# A nanobody interface with a DUF4258 domain-containing protein

## The target and its site

The target was a DUF4258 domain-containing protein from the bacterial candidate phyla, and the sequence used may represent a single domain. The binder was a nanobody (VHH).

Target sequence: MQVRFTVHALRKFALLRRHGVSVSKRQVVGAVEEPDRVDYSRLPLLIAQVGWDKRRVLRVVYKVEGGTKIVITFYPGMKSQYEKES

Starting nanobody: QLQLQESGPGLVKPSETLSLTCTVSGGSVSDELYFWGWIRQPPGKGLEWIGHIYPGEPPDYEPSLENRVTISVDTSKNQFSLKLSSVTAADTAVYYCARQHDFSPRYHRGQGTLVTVSS

This is the structural model for those sequences.
Amino acid sequence: MQVRFTVHALRKFALLRRHGVSVSKRQVVGAVEEPDRVDYSRLPLLIAQVGWDKRRVLRVVYKVEGGTKIVITFYPGMKSQYEKES
Amino acid sequence: QLQLQESGPGLVKPSETLSLTCTVSGGSVSDELYFWGWIRQPPGKGLEWIGHIYPGEPPDYEPSLENRVTISVDTSKNQFSLKLSSVTAADTAVYYCARQHDFSPRYHRGQGTLVTVSS
């Protein structure tokens, strides 16, 4: 399974770091490859979610094209918001 | 408050260009919090992502459509648009414009407009 990044997704690493969130490319790829859950509410886009720290999750927005997952953007979220019954 | 309204011809002849405009009110197409995009739903099928644009970046398109699609922004009219060239019956669908937040799950979609490609 190949994981690729859009231009915007590549820029998000620096953008999030300016807001105090340090995310590595490996963490984003890991989230897409082995998510704790996938949010299907935004079809045709998918949102992979993994635990980030004690209070937060990492959410990664991606699309699937020919067996390749293409990361569009990602952001942290509060566990209280995203780990409720879905 | 936010409204997204699709407009354009509902009938397009094969081989011609499908052209739609999304008029945005209650928000700005220049807002760096959002992607501005187009999706469609062909009859009896699921939603298909066409592409989107983020302020200050080139558009990102579905690869199978890339050679036929153009998404552009007119900041003076607070609008963004879709052009899909060389249409066939396979392009018949309900077309929606959408706004997706870059830092949360917030997402807004217009009501959609049916475009029929018919000879």

All structures and binding effects described here were computed, and none was measured. Residues are numbered sequentially along each chain, without an antibody numbering scheme.

The site on the target comprised a helical face (His8, Arg11, Lys12, Leu15, Leu16 and His19), a strand surface including Lys63, Glu65, Ile72, Thr73 and Tyr75, and a loop from Arg42 to Leu45. In the starting model, the nanobody's complementarity-determining regions (CDRs) met the helix and strands, while its framework and part of CDR3 lay against the loop. Each mutant was made from the current lead, the best design up to that point, and compared with it.

## CDR1 and CDR3 across the site

The predicted binding outlook for p.Phe35Ile + p.Phe103Thr was strongly negative. In the starting binder, Phe35 of CDR1 rested on target His8, Ile72 and Thr73, and Phe103 of CDR3 on target Lys12, Leu15 and Leu16. The mutant could not be placed reliably. Losing either aromatic surface might have been responsible.

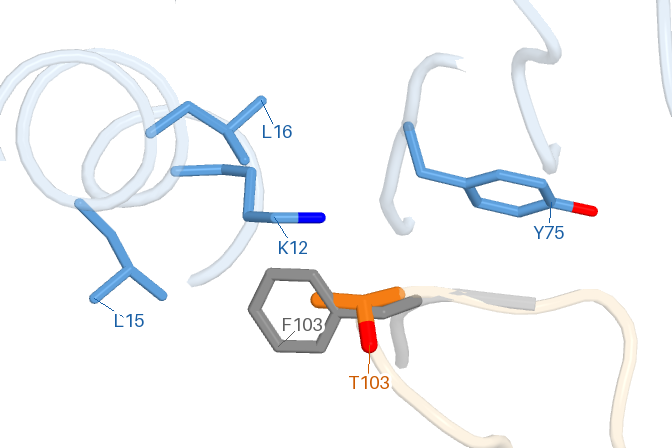
The p.Phe103Thr change beside target Lys12, Leu15 and Leu16, with the old side chain in gray, the new in orange and target residues in blue. Dashes in these pictures mark polar contacts in a single prediction; only those that persist from model to model count as bonds in the text.

Modelled with the target, p.Tyr107Asn seemed a far weaker binder. Tyr107 of CDR3 had lain against target Arg42, and no dependable pose emerged without it. A short, polar amide was probably a poor substitute for a ring able to cover the long arginine side chain.

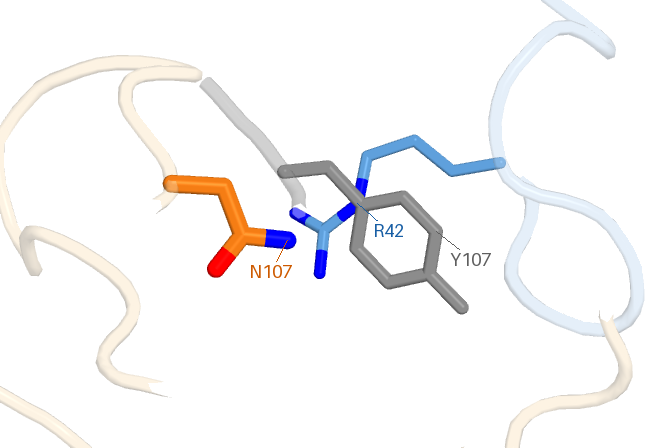
The p.Tyr107Asn change beside target Arg42.

With p.Phe103Tyr + p.Tyr107Asp present, the binder's hold was predicted to loosen greatly. The former contacts with the target helix and Arg42 gave way to an uncertain pose. Aspartate could in principle pair with arginine, but no such benefit was evident, and its effect could not be separated from that of the new hydroxyl at binder position 103.

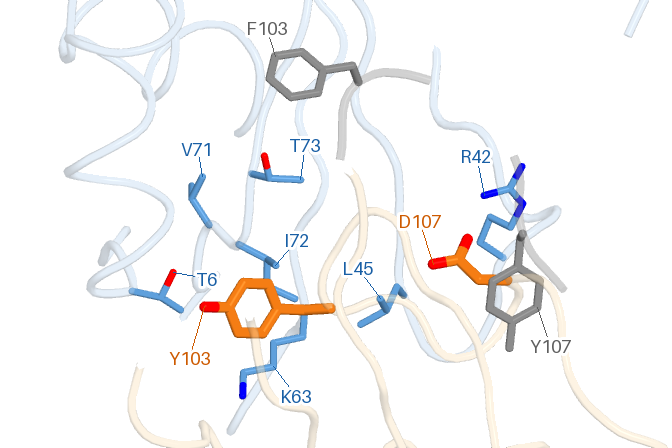
The p.Phe103Tyr + p.Tyr107Asp mutant laid onto the lead's pose, with target Arg42, Leu45, Lys63 and Ile72.

Against the current lead, p.Asp102Tyr was judged far worse in predicted binding. Asp102 of CDR3 had hydrogen-bonded to target His8 and Thr73 and formed a salt bridge and a backbone hydrogen bond with Lys12. Tyrosine removed the charge and added bulk to this polar network, which may explain why no credible complex resulted.

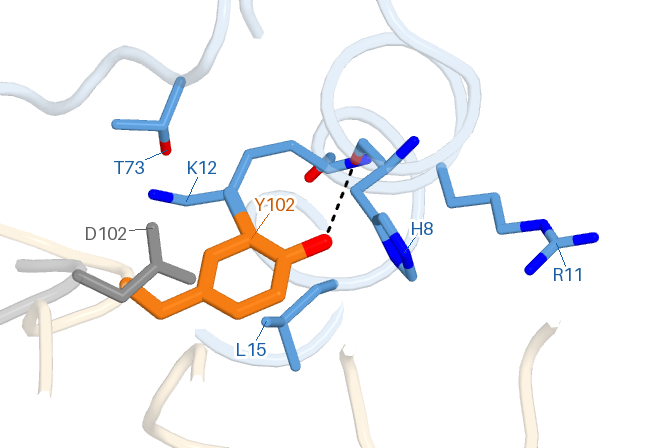
The p.Asp102Tyr change among target His8, Lys12 and Thr73.

For p.Phe103Pro + p.Ser104Gly, the computed outlook was strongly unfavorable. Binder Phe103 had covered the target helix, whereas Ser104 only grazed target Tyr75 and Tyr82. The mutant's placement was unresolved. Besides removing a ring, adjacent proline and glycine residues could have altered the shape of CDR3.

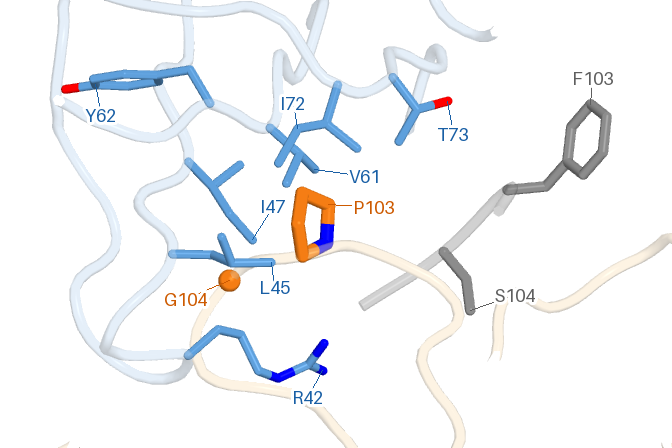
The p.Phe103Pro + p.Ser104Gly mutant laid onto the lead's pose, with target Arg42, Leu45, Val61 and Ile72.

The p.Asp102Asn + p.Ser104Phe mutant appeared, as modelled, to bind much more weakly. Asparagine could not preserve the salt bridge to target Lys12, and phenylalanine put a large ring where serine had skimmed target Tyr75 and Tyr82. Either might account for the lack of a trustworthy pose. The starting design remained the current lead.

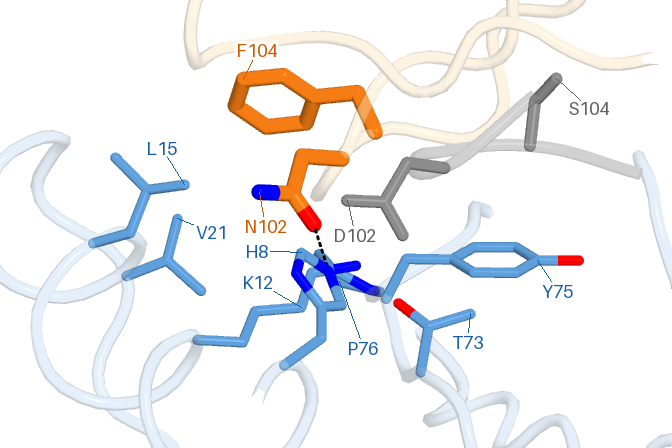
The p.Asp102Asn + p.Ser104Phe changes near target His8, Lys12, Thr73 and Tyr75.

## CDR2 and CDR3 around the helix and target Tyr75

Given p.Tyr54Phe + p.Pro105Gly, the binder's hold was predicted to tighten greatly, and this mutant became the current lead. Position 54 of CDR2 still packed against target His8 without its hydroxyl. Binder Pro105 had contacted target Tyr82 and made a backbone hydrogen bond to Arg42, whereas glycine only brushed Tyr75 and Tyr82.

Elsewhere, binder Trp49 and Tyr61 gained backbone hydrogen bonds with target Leu43 and Lys63 respectively, and binder Glu62 met target Pro44, while binder His52, Asp102 and Phe103 each lost some packing. Glycine may have let CDR3 settle more comfortably, but neither change was tested alone.

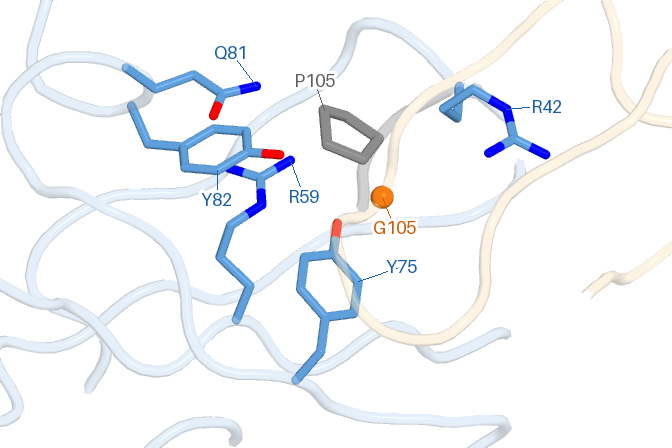
The p.Pro105Gly change near target Arg42, Tyr75 and Tyr82.

When p.Phe103Trp + p.Tyr107Met was compared with this lead, its predicted binding was better, and both changes were carried forward. Binder Phe103 had by then been contacting target Leu15, Leu16 and His19, and the larger indole kept these while also reaching Lys12. Binder Met107 only skimmed target Arg42 and Leu43, where tyrosine had packed against Arg42.

Framework Ile39 and Leu47 moved into contact with the target loop, and the contacts newly gained by the previous mutant disappeared. Broader coverage of the helix was a plausible source of the improvement, although the pairing left the credit undecided.

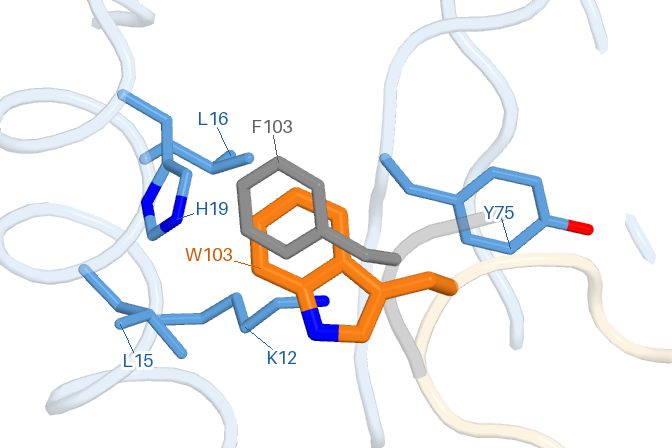
The p.Phe103Trp change against target Lys12, Leu15, Leu16 and His19.

The predicted outlook for p.Trp103Val was strongly negative. Tryptophan had stretched from target Lys12 to His19, while valine yielded no reliable arrangement. Its small branched side chain was probably unable to span successive turns of the helix.

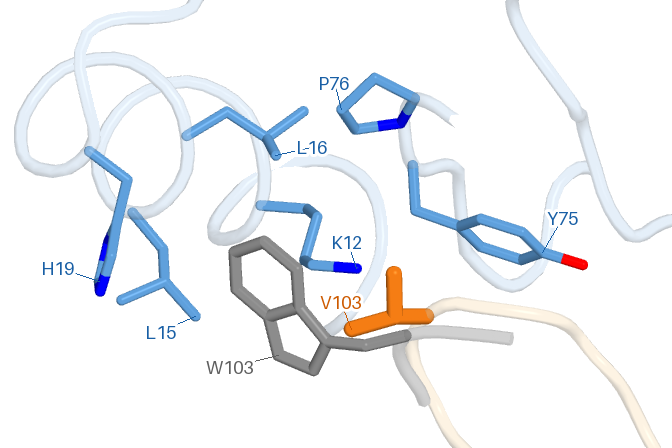
The p.Trp103Val mutant laid onto the lead's pose, with target Lys12, Leu15, Leu16 and His19.

In the modelled complex, p.Gly105Thr seemed a far weaker binder. In the current lead, Gly105 had come to form backbone hydrogen bonds with target Arg42 and Tyr75, but with threonine the pose was uncertain. Since proline and glycine had both been accommodated, threonine's branching or backbone preferences may have been ill suited to this part of CDR3.

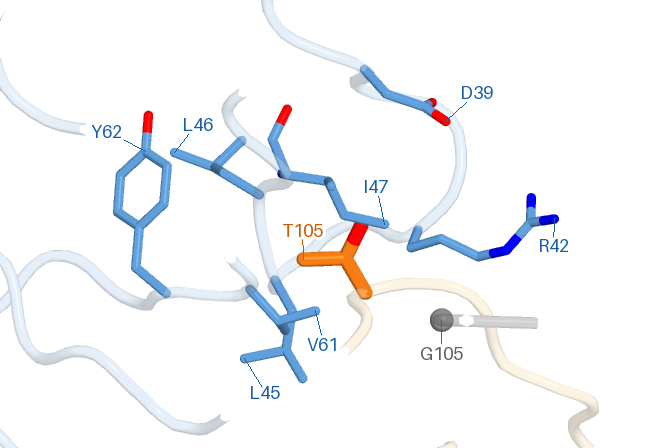
The p.Gly105Thr mutant laid onto the lead's pose, with target Arg42, Leu45, Ile47 and Val61.

With p.Phe54Gly + p.Ser104Asp in place, the hold on the target was expected to loosen sharply. Binder Phe54 had rested on target His8, and Ser104 had made a backbone hydrogen bond to target Tyr75. No convincing complex was obtained, and this mutant alone could not distinguish the lost ring from the added charge.

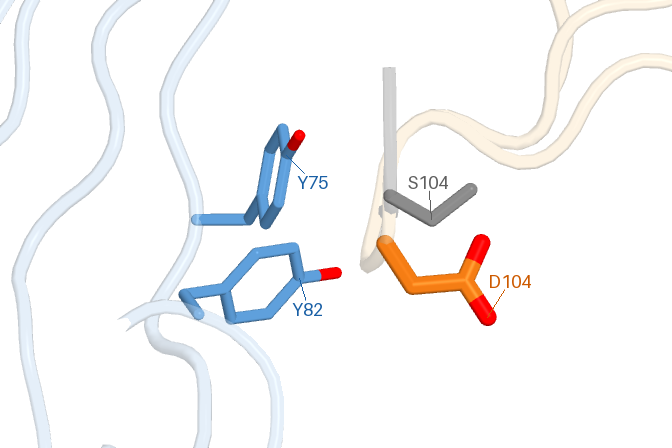
The p.Ser104Asp change near target Tyr75 and Tyr82.

Relative to the current lead, the computed binding of p.Trp103Ile was far worse. The indole's packing along the target helix was replaced by no well-defined interface. Taken with the valine mutant, this suggested that hydrophobicity was insufficient here and that a broad, flat ring mattered.

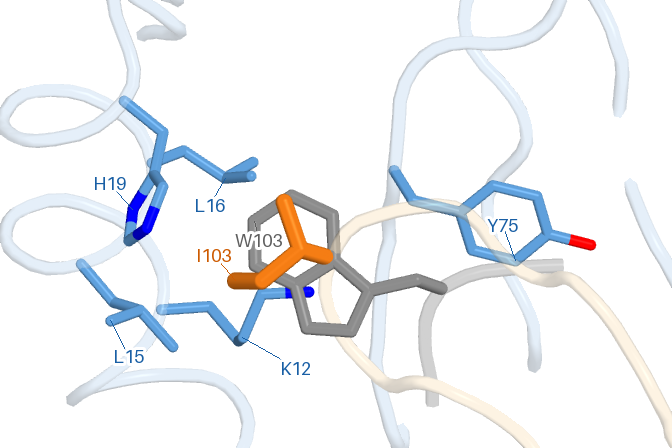
The p.Trp103Ile change against target Lys12, Leu15, Leu16 and His19.

For p.Phe35Glu + p.Phe54Ala, the predicted outlook was very poor. Both binder rings had contacted target His8, with Phe35 also covering target Ile72 and Thr73, and the mutant could not be positioned with confidence. Uncovering the histidine and placing a carboxylate beside isoleucine were both plausible costs.

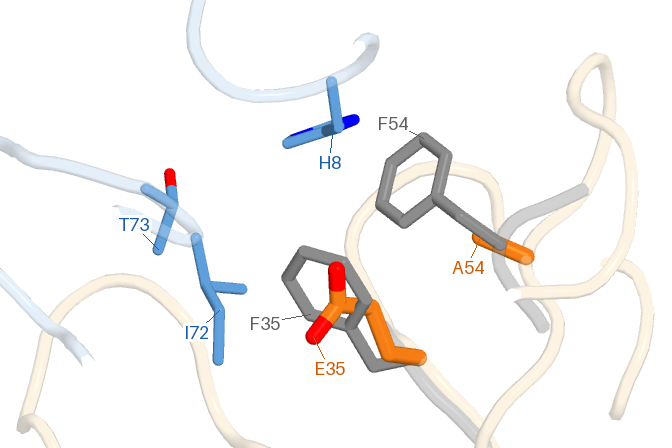
The p.Phe35Glu + p.Phe54Ala mutant laid onto the lead's pose, with target His8, Ile72 and Thr73.

## The base of CDR3 and the target loop

Modelled with the target, p.Gln100Leu seemed a far stronger binder, and it became the current lead. Binder Gln100 had made only glancing contact with target Arg42, Leu45 and Val61, whereas leucine packed against Leu45. Binder Met107 now also reached that residue, and Asp102 gained a backbone hydrogen bond to target Thr73. This change was made alone, so the gain could be assigned to it. Replacing a polar amide with a hydrocarbon probably completed a small hydrophobic cluster around target Leu45.

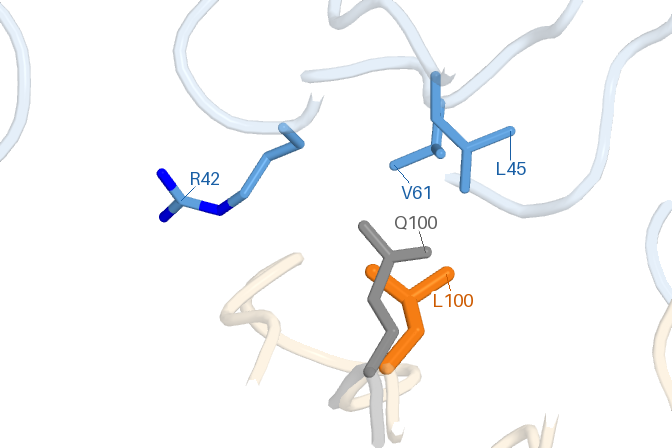
The p.Gln100Leu change among target Arg42, Leu45 and Val61.

With p.Met107Leu present, the binder's hold was predicted to stay about the same, and methionine was retained. Leucine kept the contact with target Arg42 but lost that with Leu45, while binder Pro63 gained one with target Ile70. The position appeared to accept several side chains with substantial nonpolar surface.

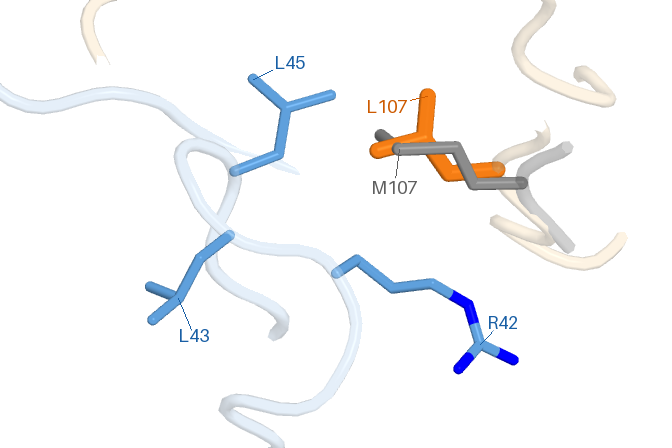
The p.Met107Leu change beside target Arg42, Leu43 and Leu45.

## Polar contacts of CDR2 and CDR3

Compared with the current lead, p.Glu57Gln was judged roughly equivalent in predicted binding and was not adopted. Glutamine in CDR2 preserved the hydrogen bond to target His8 and the packing against His8 and Arg11, but lost the salt bridge to Arg11. The charge therefore seemed dispensable while the other contacts remained.

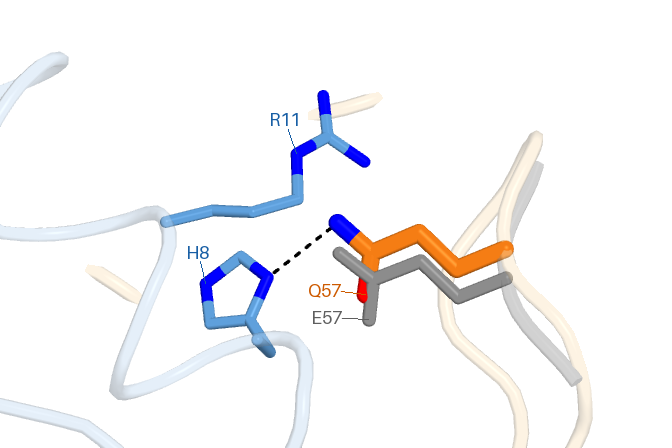
The p.Glu57Gln change beside target His8 and Arg11.

The computed outlook for p.Glu57Asp was about neutral, and glutamate was again kept. The shorter acid retained the salt bridge to target Arg11 but gave up the packing and the hydrogen bond to His8. Either set of contacts may have sufficed, or the position may have contributed little.

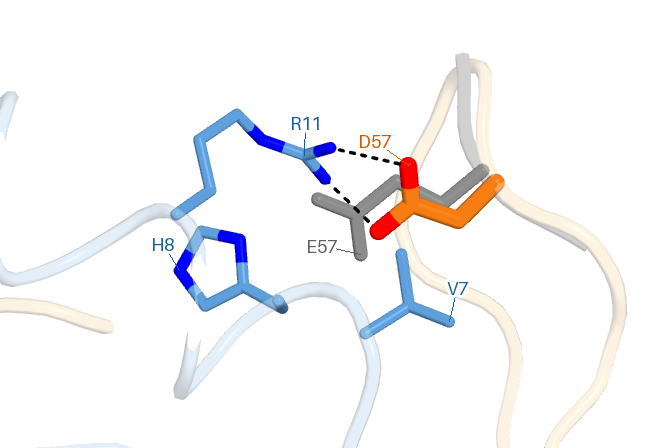
The p.Glu57Asp change beside target Val7, His8 and Arg11.

As modelled, p.Ser104Asp seemed essentially no different as a binder, and serine was retained. The backbone hydrogen bond to target Tyr75 persisted, although binder Leu100 lost its packing against target Leu45, so that contact may not fully explain the leucine's benefit. Tolerance of aspartate also pointed to p.Phe54Gly as the likelier cause of the earlier paired loss, though that mutant had lacked Leu100.

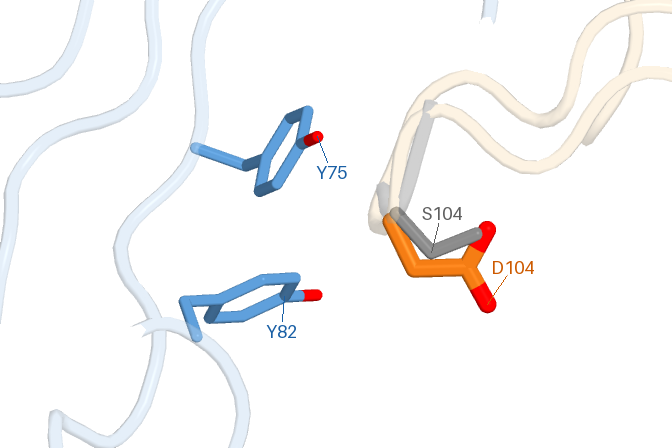
The p.Ser104Asp change beside target Tyr75 and Tyr82.

## The interface as a whole

The best design overall carried p.Tyr54Phe + p.Gln100Leu + p.Phe103Trp + p.Pro105Gly + p.Tyr107Met. It was predicted to bind far better than the starting nanobody, with a confidently modelled interface.

Final sequence: QLQLQESGPGLVKPSETLSLTCTVSGGSVSDELYFWGWIRQPPGKGLEWIGHIFPGEPPDYEPSLENRVTISVDTSKNQFSLKLSSVTAADTAVYYCARLHDWSGRMHRGQGTLVTVSS

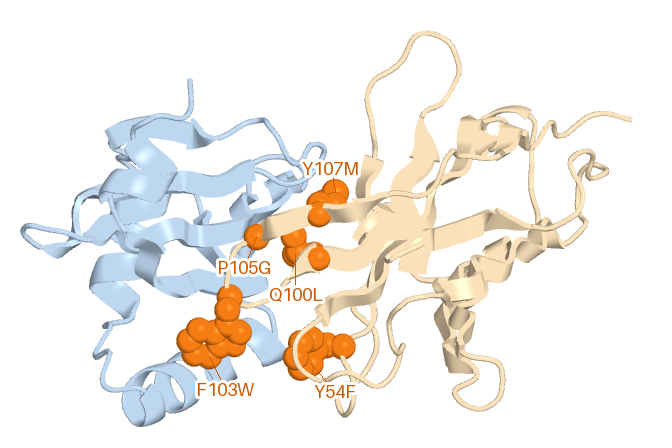
The final complex, with the target in pale blue, the binder in pale orange and side chains that differ from the start as orange spheres.

The predictions favored a binder whose CDR3 bridged the target's helix, strands and loop. At binder position 103 they favored a large aromatic, tryptophan in the best design, lying across target Lys12, Leu15, Leu16 and His19. Beside it, binder Asp102 supplied a compact acid for target His8, Lys12 and Thr73. Toward the target loop, they favored leucine over glutamine at binder position 100 and a sizeable, largely nonpolar residue at 107, with glycine at 105 allowing backbone hydrogen bonds to target Arg42 and Tyr75.

The favored designs also kept aromatic rings at binder positions 35 and 54 around target His8, although these were removed only in paired changes. Hydrophobic framework residues Ile39, Leu47 and Trp49 covered the target loop, and binder Asp60 paired with target Lys63, but none of these was varied. Binder position 57 tolerated glutamine or aspartate, and 104 tolerated aspartate in the final background. The changes that the predictions most clearly argued against were branched aliphatic residues at binder position 103, tyrosine in place of the acid at 102, threonine at 105, and a short polar residue such as asparagine at 107.